The target is the glycine cleavage system protein GcvH from Candidatus Legionella polyplacis.

Target sequence: MKKNYQLRFTDTHEWIETNNSKEIYKIGITNYAQKTLGDLIFINFSIKKYQTIKTKDIIAIIESIKAASDIYSPINGTVIEINKNVEHDPSIINHDPYDAGWLVKIKPTNINDIKNLLDQNQYEKLLNS

Starting antibody Fv, with heavy (H:) and light (L:) chains each numbered sequentially: VH: EVQLLESGGDLIQPGGSLRLSCAASGVTLSKYSFSWVRQAPGKGLEWVSIIAGSGATNYADSVKGRFTISRDNSKNTLYLQMHSLRAEDTAVYYCARFDILRGSAVWGKGTTVTVSS VL: DIVMTQSPSFLSASVGDRVTITCRASQGIILVLAWYQQKPGKAPKLLIQAASTLHSGVPSRFSGSGSGTEFTLTISSLQPEDFATYYCQQSDDLPFTFGQGTKVEIK

Backbone model:
């Protein structure tokens, strides 16, 4: 797993970028999530550009041959962009879950809500519990 | 609430064919992976087949070439077409949705297939 | 195929007993291991996911542990409703495979 102090995590295995120099943050799934799901073959985004979404709203359903899972928003915000490269080729998520494998860009309603999410150490502790 | 209801189990002779159905409610079949799992009398559970939301399929070696999993999205119904049935195919057949990331599992009630002369 | 082997296949126990069931994978490192409870005439019920995570609504007397190729289901104080057959299942590779089952009966 790539260690990145700019990331915050959910207990449902999503990440969000913590870089406060931008108004727009990326959301994706963790390395644990993509390994657990296996080789990804399909993603169906449940949201559209400029939609307002809330914490725990479903943003996508992601699928491998063996499993499908709902992917949840970590925070409240407005959808700015959906990753068309991942939509075309979901295997990007398997190869690069924390960079090229981002799913959605969001403008948070309240950036302070990111502080309520798990940091790297807390997330790793969740995985080992 | 997701509910799965199997039907179509019957008594059939070896070499016969049978189609099982699984009606789903509270979930859209085309968005998730669904499996058939069977349990022979007095025995354990055996995974049989899976169909992904995309339509991709996979089968246990014991049924490859004889069984076909499919679905009808307009009826929200999953099927298992069985051909060349053998005595060892005698089992209760369940349809199931596994979500390993969220830890949920939904099973139908099962439908019984008996293959005997 | 990954073969899941449970031990014991049969276990006789009294209410209040601590019960331990083990599950061993024939190969690989298993990330996605589940434990199910099944009562006669009923579909299996999920107890434990990801080796150790208790499924919602399952009593805290159930716990799971283990990693790699060895896994354990523990019932800390057996209750009358716990007399059932228990299965482990791996979901790491197709075909998904189940252990042969452990029947827990009243002594």
């Amino acid at each position: 797993m790539k260690k990145n102090y700019q990331l915050r995590f959910t207990d449902t295995h999503e990440w969000i970028e913590t870089n406060n120099s931008k108004e727009i943050y990326k959301i994706g799934i963790t390395n644990y999530a993509q390994k657990t799901l296996g080789d990804l073959i399909f993603i169906n985004f449940s949201i559209k550009k400029y939609q307002t979404i809330k914490t725990k709203d479903i943003i996508a359903i992601i699928e491998s041959i063996k499993a499908a899972s709902d992917i949840y928003s970590p925070i409240n915000g407005t959808v700015i962009e959906i990753n068309k490269n991942v939509e075309h080729d979901p295997s990007i998520i398997n190869h690069d879950p924390y960079d090229a494998g981002w799913l959605v860009k969001i403008k948070p309603t309240n950036i302070n809500d990111i502080k309520n999410l798990l940091d790297q150490n807390q997330y790793e502790k969740l995985l080992n519990s | 609430e997701v509910q799965l209801l199997e039907s179509g189990g019957d008594l059939i002779q070896p070499g016969g064919s049978l189609r099982l159905s699984c009606a789903a409610s509270g979930v859209t079949l085309s968005k998730y992976s669904f499996s058939w799992v069977r349990q022979a009398p007095g025995k354990g559970l055996e995974w049989v087949s899976i169909i992904a939301g995309s339509g991709a399929t996979n089968y246990a070696d014991s049924v490859k070439g004889r069984f076909t999993i499919s679905r009808d999205n307009s009826k929200n119904t999953l099927y298992l077409q069985m051909h060349s049935l053998r005595a060892e195919d005698t089992a209760v057949y369940y349809c199931a949705r596994f979500d390993i990331l969220r830890g949920s599992a939904v099973w139908g009630k099962g439908t019984t297939v008996t293959v005997s002369s | 195929d990954i073969v899941m082997t449970q031990s014991p296949s049969f276990l006789s126990a009294s209410v209040g007993d601590r019960v331990t069931i083990t599950c061993r994978a024939s190969q690989g490192i298993i990330l996605v291991l589940a434990w199910y409870q099944q009562k006669p005439g009923k579909a299996p019920k999920l107890l434990i996911q990801a080796a150790s995570t208790l499924h919602s609504g399952v009593p805290s007397r159930f716990s799971g542990s283990g990693s790699g190729t060895e896994f354990t289901l523990t019932i800390s104080s057996l209750q009358p409703e716990d007399f059932a057959t228990y299965y482990c299942q791996q979901s790491d590779d197709l075909p998904f495979t189940f252990g042969q089952g452990t029947k827990v009966e009243i002594k």

All structures and outcomes described here are computational predictions, not measurements.

## Variant 1: H:Ser33 and H:Ile100

The predicted consequence of H:p.Ser33Phe/H:p.Ile100Pro is greatly weakened binding. In the parent, here the starting design, H:Ser33 in CDR-H1 rests against target Ala67, and H:Ile100 in CDR-H3 touches both Ala67 and Thr36. The variant cannot be placed reliably on the target, so it has no new contacts to read. One swap adds a bulky ring and the other constrains the backbone, but this pair alone cannot show which matters. The parent stays.

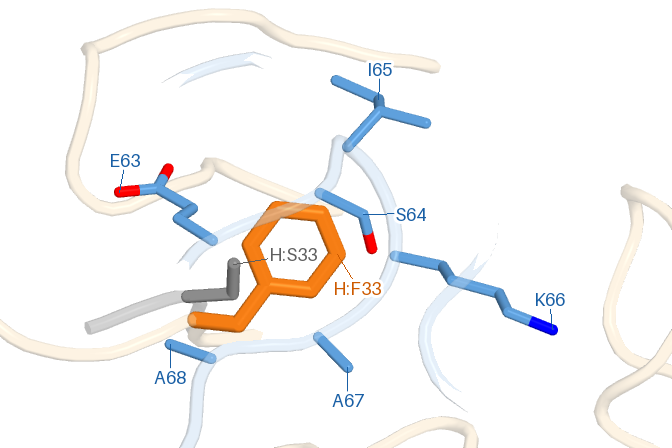
H:p.Ser33Phe is shown with the variant laid onto the parent's pose, the old side chain in gray, the new one in orange and target residues Glu63 to Ala68 in blue. Dashes in these pictures mark polar contacts in a single prediction; only those that persist from model to model count as bonds in the text.

## Variant 2: L:Ser91

The L:p.Ser91Pro variant is predicted to be detrimental to binding. L:Ser91 in CDR-L3 makes a hydrogen bond to target Lys66 through its backbone. Proline loses that bond and only grazes the lysine, while L:Val32 loses its contact with target Thr36. Proline's restricted geometry probably reshapes the loop, which would explain how a side-chain swap costs a backbone interaction. Serine is retained.

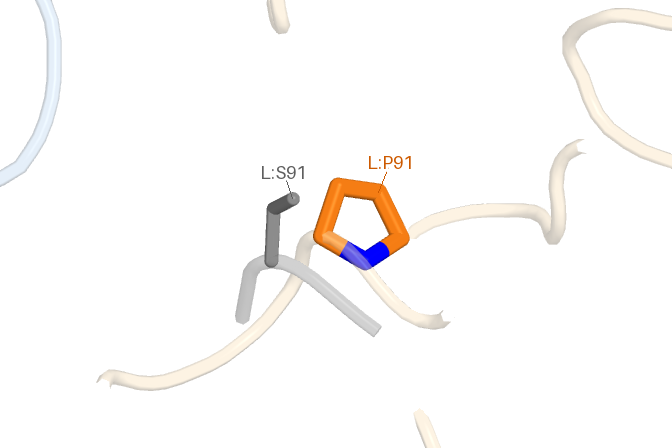
L:p.Ser91Pro is shown in close-up, with no target residue near enough to be drawn.

## Variant 3: H:Leu101 and L:Leu94

The computed effect of H:p.Leu101Gln/L:p.Leu94Phe on binding is strongly negative. H:Leu101 in CDR-H3 normally nestles against Ala33, Thr36 and Leu37 in a helical part of the target, and against the strand residue Ser69. L:Leu94 in CDR-L3 lies against the target loop residues Ile65 and Lys66. No dependable binding arrangement emerges for the variant. Glutamine brings a polar amide to a largely nonpolar patch, and phenylalanine needs more room than leucine, so either could be responsible. Both leucines stay.

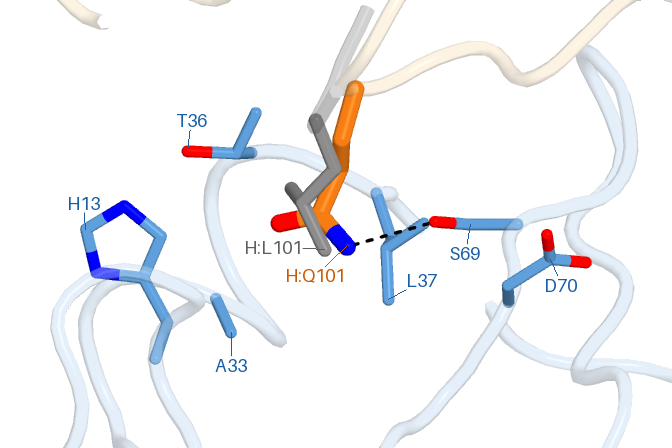
H:p.Leu101Gln is shown with target His13, Ala33, Thr36, Leu37, Ser69 and Asp70.

## Variant 4: H:Ser33 and H:Leu101

Were the binder to take on H:p.Ser33Gly/H:p.Leu101Ile, the expected result would be a large loss of binding. The position of the antibody on the target becomes uncertain. Glycine removes the small side chain beside target Ala67 and makes the backbone more flexible. Isoleucine keeps leucine's size and hydrophobicity but branches closer to the backbone, which may fit poorly against target Thr36 and Leu37. The two effects cannot be separated, and neither swap is kept.

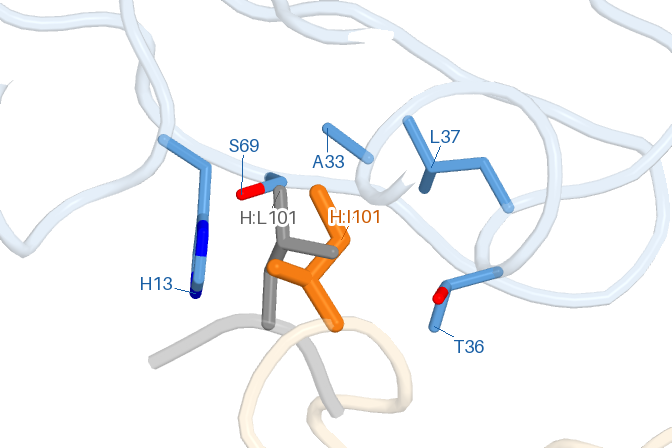
H:p.Leu101Ile is shown with target His13, Ala33, Thr36, Leu37 and Ser69.

## Variant 5: H:Ser33

On its own, H:p.Ser33Leu has the predicted consequence of much weaker binding. Where the parent holds serine against target Ala67, the variant yields no trustworthy complex. This isolates position 33 as sensitive, plausibly because there is little room beside the target strand. Phenylalanine fits that reading, while the glycine variant, with its second swap, leaves open whether a smaller residue is tolerated. Serine remains.

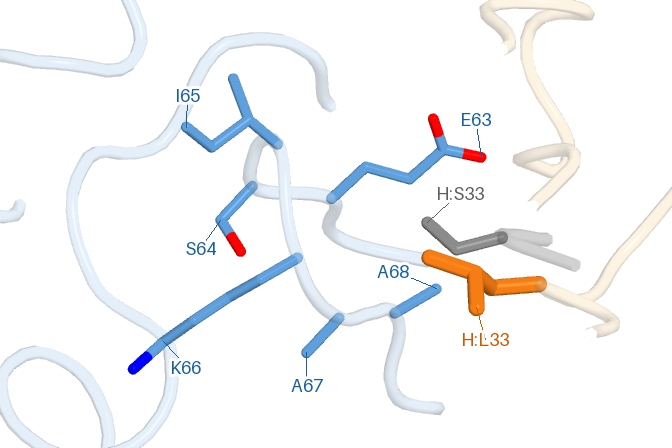
H:p.Ser33Leu is shown beside the target stretch from Glu63 to Ala68.

## Variant 6: H:Ala52

For H:p.Ala52Glu, the computed verdict is highly detrimental. H:Ala52 in CDR-H2 sits against target Glu63, which also forms hydrogen bonds with the backbone of H:Gly53 and H:Ser54. The variant has no well-defined placement on the target. A longer, negatively charged side chain would likely both crowd and repel Glu63, disturbing those bonds. The parent is unchanged.

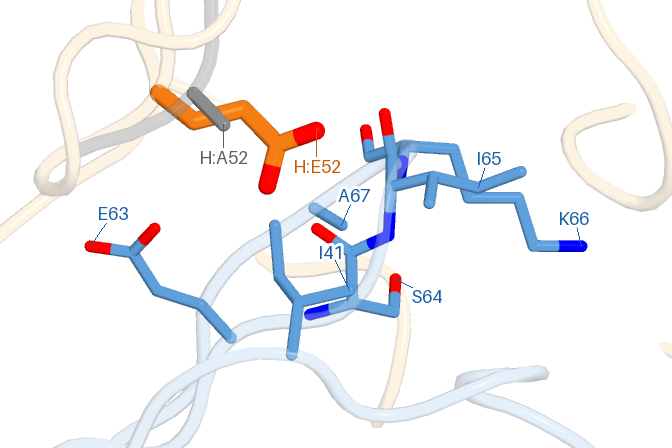
H:p.Ala52Glu is shown with target Ile41 and Glu63 to Ala67.

## Variant 7: H:Ile100

The predicted effect of H:p.Ile100Pro alone is positive. Proline keeps the contact with target Ala67 and gives up the one with Thr36. Elsewhere, H:Arg102 gains a contact with target Thr12, and H:Ser54 loses one with Phe42. These exchanges do not clearly explain the gain, although proline may steady CDR-H3 in a suitable shape. The result also points to phenylalanine at H:33 as the likely problem in variant 1. This design becomes the parent.

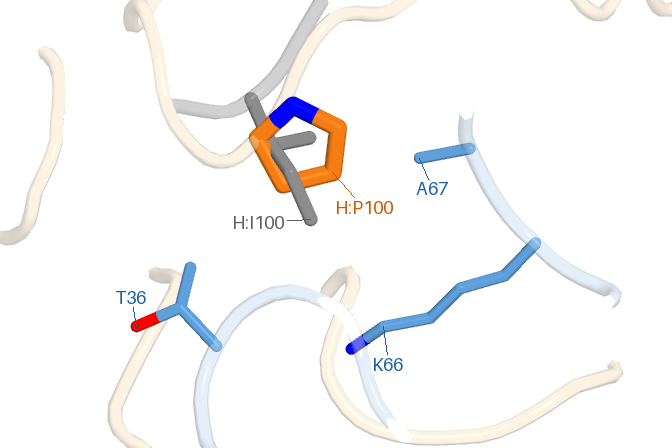
H:p.Ile100Pro is shown with target Thr36, Lys66 and Ala67.

## Variant 8: L:Asp92

If the binder took on L:p.Asp92Lys, the modelled result would be a major loss of binding. This CDR-L3 position keeps its backbone hydrogen bond to target Lys66, but the heavy chain's contacts shift. H:Tyr32 loses target Ala68, H:Ile50 loses Lys66 and H:Ala52 loses Glu63. In exchange, H:Arg97 forms a salt bridge with target Asp70, H:Asp99 bonds to that residue's backbone, and H:Phe98 meets Ala67.

Replacing a negative charge with a positive one beside Lys66 may push the antibody into a less favorable seat, for which the new contacts do not compensate. Aspartate stays.

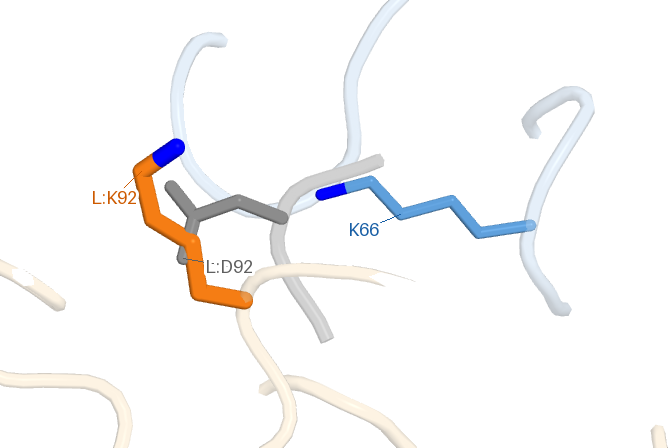
L:p.Asp92Lys is shown with target Lys66.

## Variant 9: H:Arg102 and L:Leu31

The computed consequence of H:p.Arg102Lys/L:p.Leu31Lys is strengthened binding. In CDR-H3, lysine reproduces what arginine does in the parent: hydrogen bonds to the backbone of target Thr12 and Asp70, contacts with Thr12 and Tyr72, and a salt bridge with Glu14. In CDR-L1, L:Leu31 lies against target Lys35, whereas its replacement only brushes target Tyr32. H:Leu101 also gains a contact with that tyrosine.

The added packing may help, but the contacts offer no firm explanation and neither swap can be credited alone. Both are carried into the new parent.

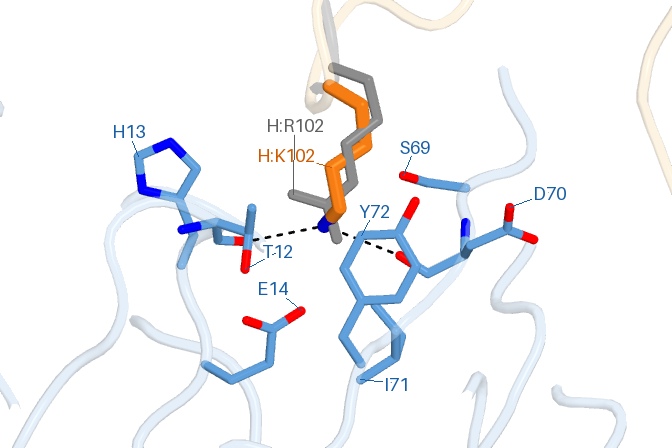
H:p.Arg102Lys is shown with target Thr12 to Glu14 and Ser69 to Tyr72.

## Variant 10: L:Val32

The L:p.Val32Ala variant is judged very detrimental to predicted binding. L:Val32 in CDR-L1 presses against target Thr36, and alanine maintains no consistent contact with the target. Valine's two methyl groups probably supply the reach needed to meet this helix. That support may matter more now that H:Pro100 leaves Thr36 untouched. Valine is retained.

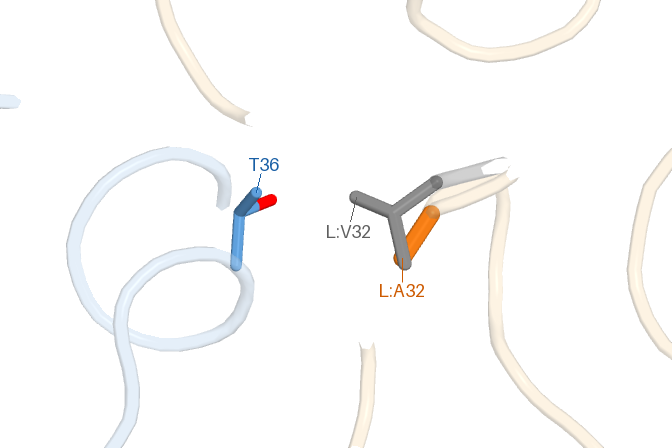
L:p.Val32Ala is shown with target Thr36.

## Variant 11: L:Leu94

The modelled effect of L:p.Leu94Ile on binding is sharply negative. Isoleucine touches target Ile65 and Lys66 just as leucine does, and L:Ile30 even gains a contact with target Lys35. The contacts therefore do not account for the result. The site may depend on leucine's exact shape, which would also be consistent with the phenylalanine in variant 3. The parent keeps leucine.

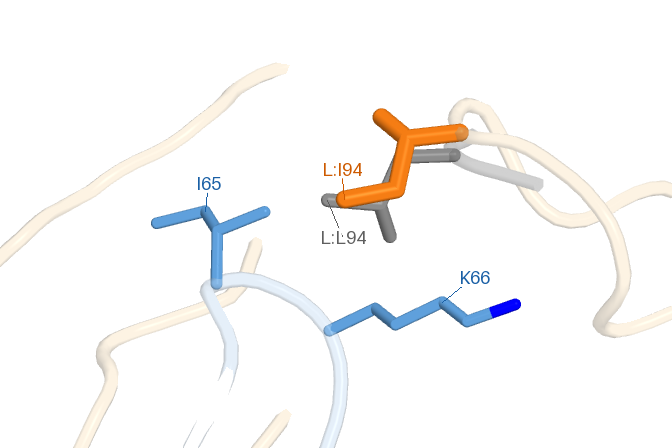
L:p.Leu94Ile is shown with target Ile65 and Lys66.

## Variant 12: H:Tyr32

Were H:p.Tyr32Ser introduced, the predicted result would be a steep loss of binding. This CDR-H1 tyrosine spans target Ile61, Ala68 and Asp70 and makes a hydrogen bond to Asp70. Serine makes only glancing contact with Ile61, Glu63 and Ala68. Its neighbors suffer too: H:Lys31 loses target Ile61, H:Ser33 loses Ala67, and H:Ser54 loses a hydrogen bond to Glu63.

H:Lys31 now meets target Asn44, and H:Arg97 and H:Asp99 engage Asp70 as they do in variant 8, again without making up the loss. The ring seems necessary both to cover the strand surface and to carry a hydroxyl out to Asp70. Tyrosine stays.

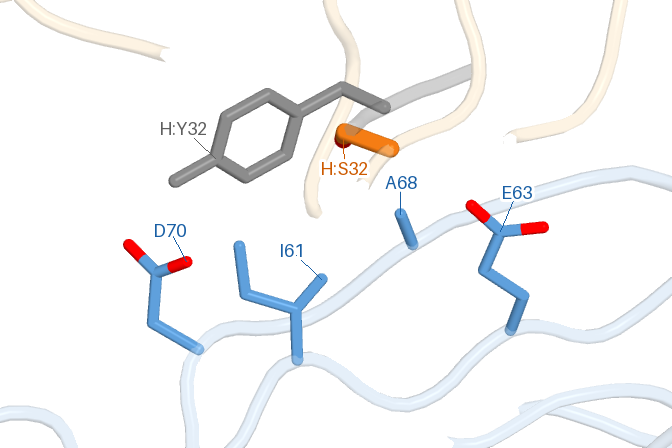
H:p.Tyr32Ser is shown with target Ile61, Glu63, Ala68 and Asp70.

## Variant 13: H:Pro100

The expected consequence of H:p.Pro100Ile, which restores the starting residue, is weakened binding. Isoleucine touches target Thr36, Lys66 and Ala67, whereas proline touches only Ala67. Proline is thus preferred in two backgrounds despite reaching less of the target. This supports the inference that loop shape matters more here than side-chain coverage. Proline remains in the parent.

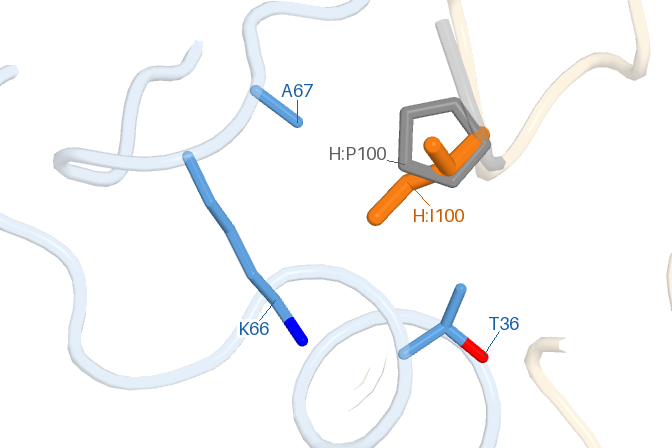
H:p.Pro100Ile is shown with target Thr36, Lys66 and Ala67.

## Variant 14: H:Lys102

For H:p.Lys102His, the predicted verdict is beneficial. Histidine preserves the contacts with target Thr12 and Tyr72 and the hydrogen bond to the backbone of Asp70. It gives up the salt bridge with Glu14 and the bond to the backbone of Thr12, so those appear dispensable. The contacts alone do not explain the gain, but a compact ring may settle against Tyr72 at less cost in flexibility than a long lysine or arginine. The swap is kept.

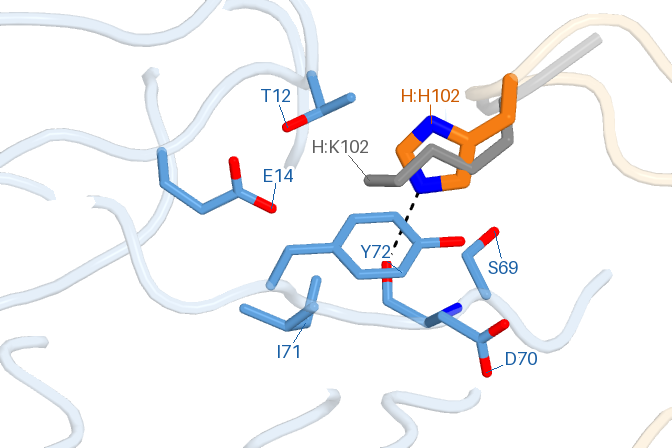
H:p.Lys102His is shown with target Thr12, Glu14 and Ser69 to Tyr72.

## The resulting design

Variant 14 is the best design overall, carrying H:p.Ile100Pro/H:p.Arg102His/L:p.Leu31Lys relative to the start. Its predicted binding is far better than that of the starting antibody, and its interface is modelled with confidence.

Final sequence: VH: EVQLLESGGDLIQPGGSLRLSCAASGVTLSKYSFSWVRQAPGKGLEWVSIIAGSGATNYADSVKGRFTISRDNSKNTLYLQMHSLRAEDTAVYYCARFDPLHGSAVWGKGTTVTVSS VL: DIVMTQSPSFLSASVGDRVTITCRASQGIIKVLAWYQQKPGKAPKLLIQAASTLHSGVPSRFSGSGSGTEFTLTISSLQPEDFATYYCQQSDDLPFTFGQGTKVEIK

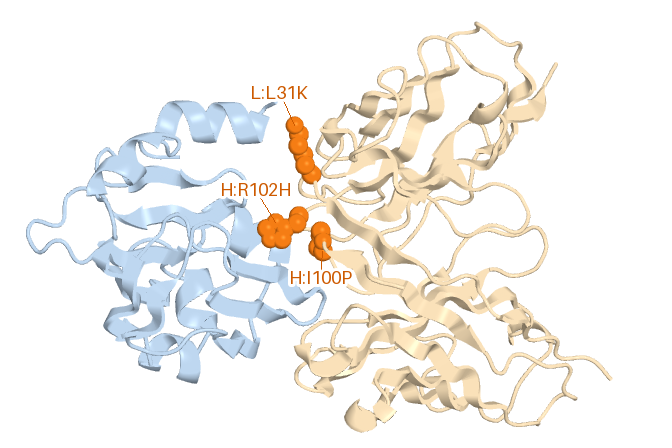
The final complex is shown with the target in pale blue, the binder in pale orange and the side chains that differ from the start as orange spheres.

## What the predictions favor

The modelled interface centers on the target stretch from Ile61 to Tyr72. Along its strands, the predictions favor an aromatic side chain with a hydroxyl at H:32, covering Ile61 and Ala68 and bonding to Asp70. They favor small residues nearby: serine at H:33 against Ala67, and alanine at H:52, where CDR-H2 bonds to Glu63. Target Lys66 is held by backbone hydrogen bonds from L:Ser91 and L:Asp92 and flanked by H:Ile50, L:Leu94 and L:Phe96.

The target's helical patch is best served by nonpolar side chains. L:Val32 meets Thr36, and H:Leu101 lies among target His13, Tyr32, Ala33, Thr36, Leu37 and Ser69, although that leucine is never swapped alone. Around it, the predictions prefer proline at H:100 and histidine at H:102, beside target Thr12 and Tyr72. Lysine at L:31 is compatible, with no benefit of its own established.

The predictions argue against bulk at H:33, an acid facing Glu63, a positive charge at L:92, proline at L:91, and trimming H:Tyr32 or L:Val32. Even isoleucine for leucine at L:94 is costly. Throughout, close fit and loop shape appear to be better guides than added contacts or salt bridges.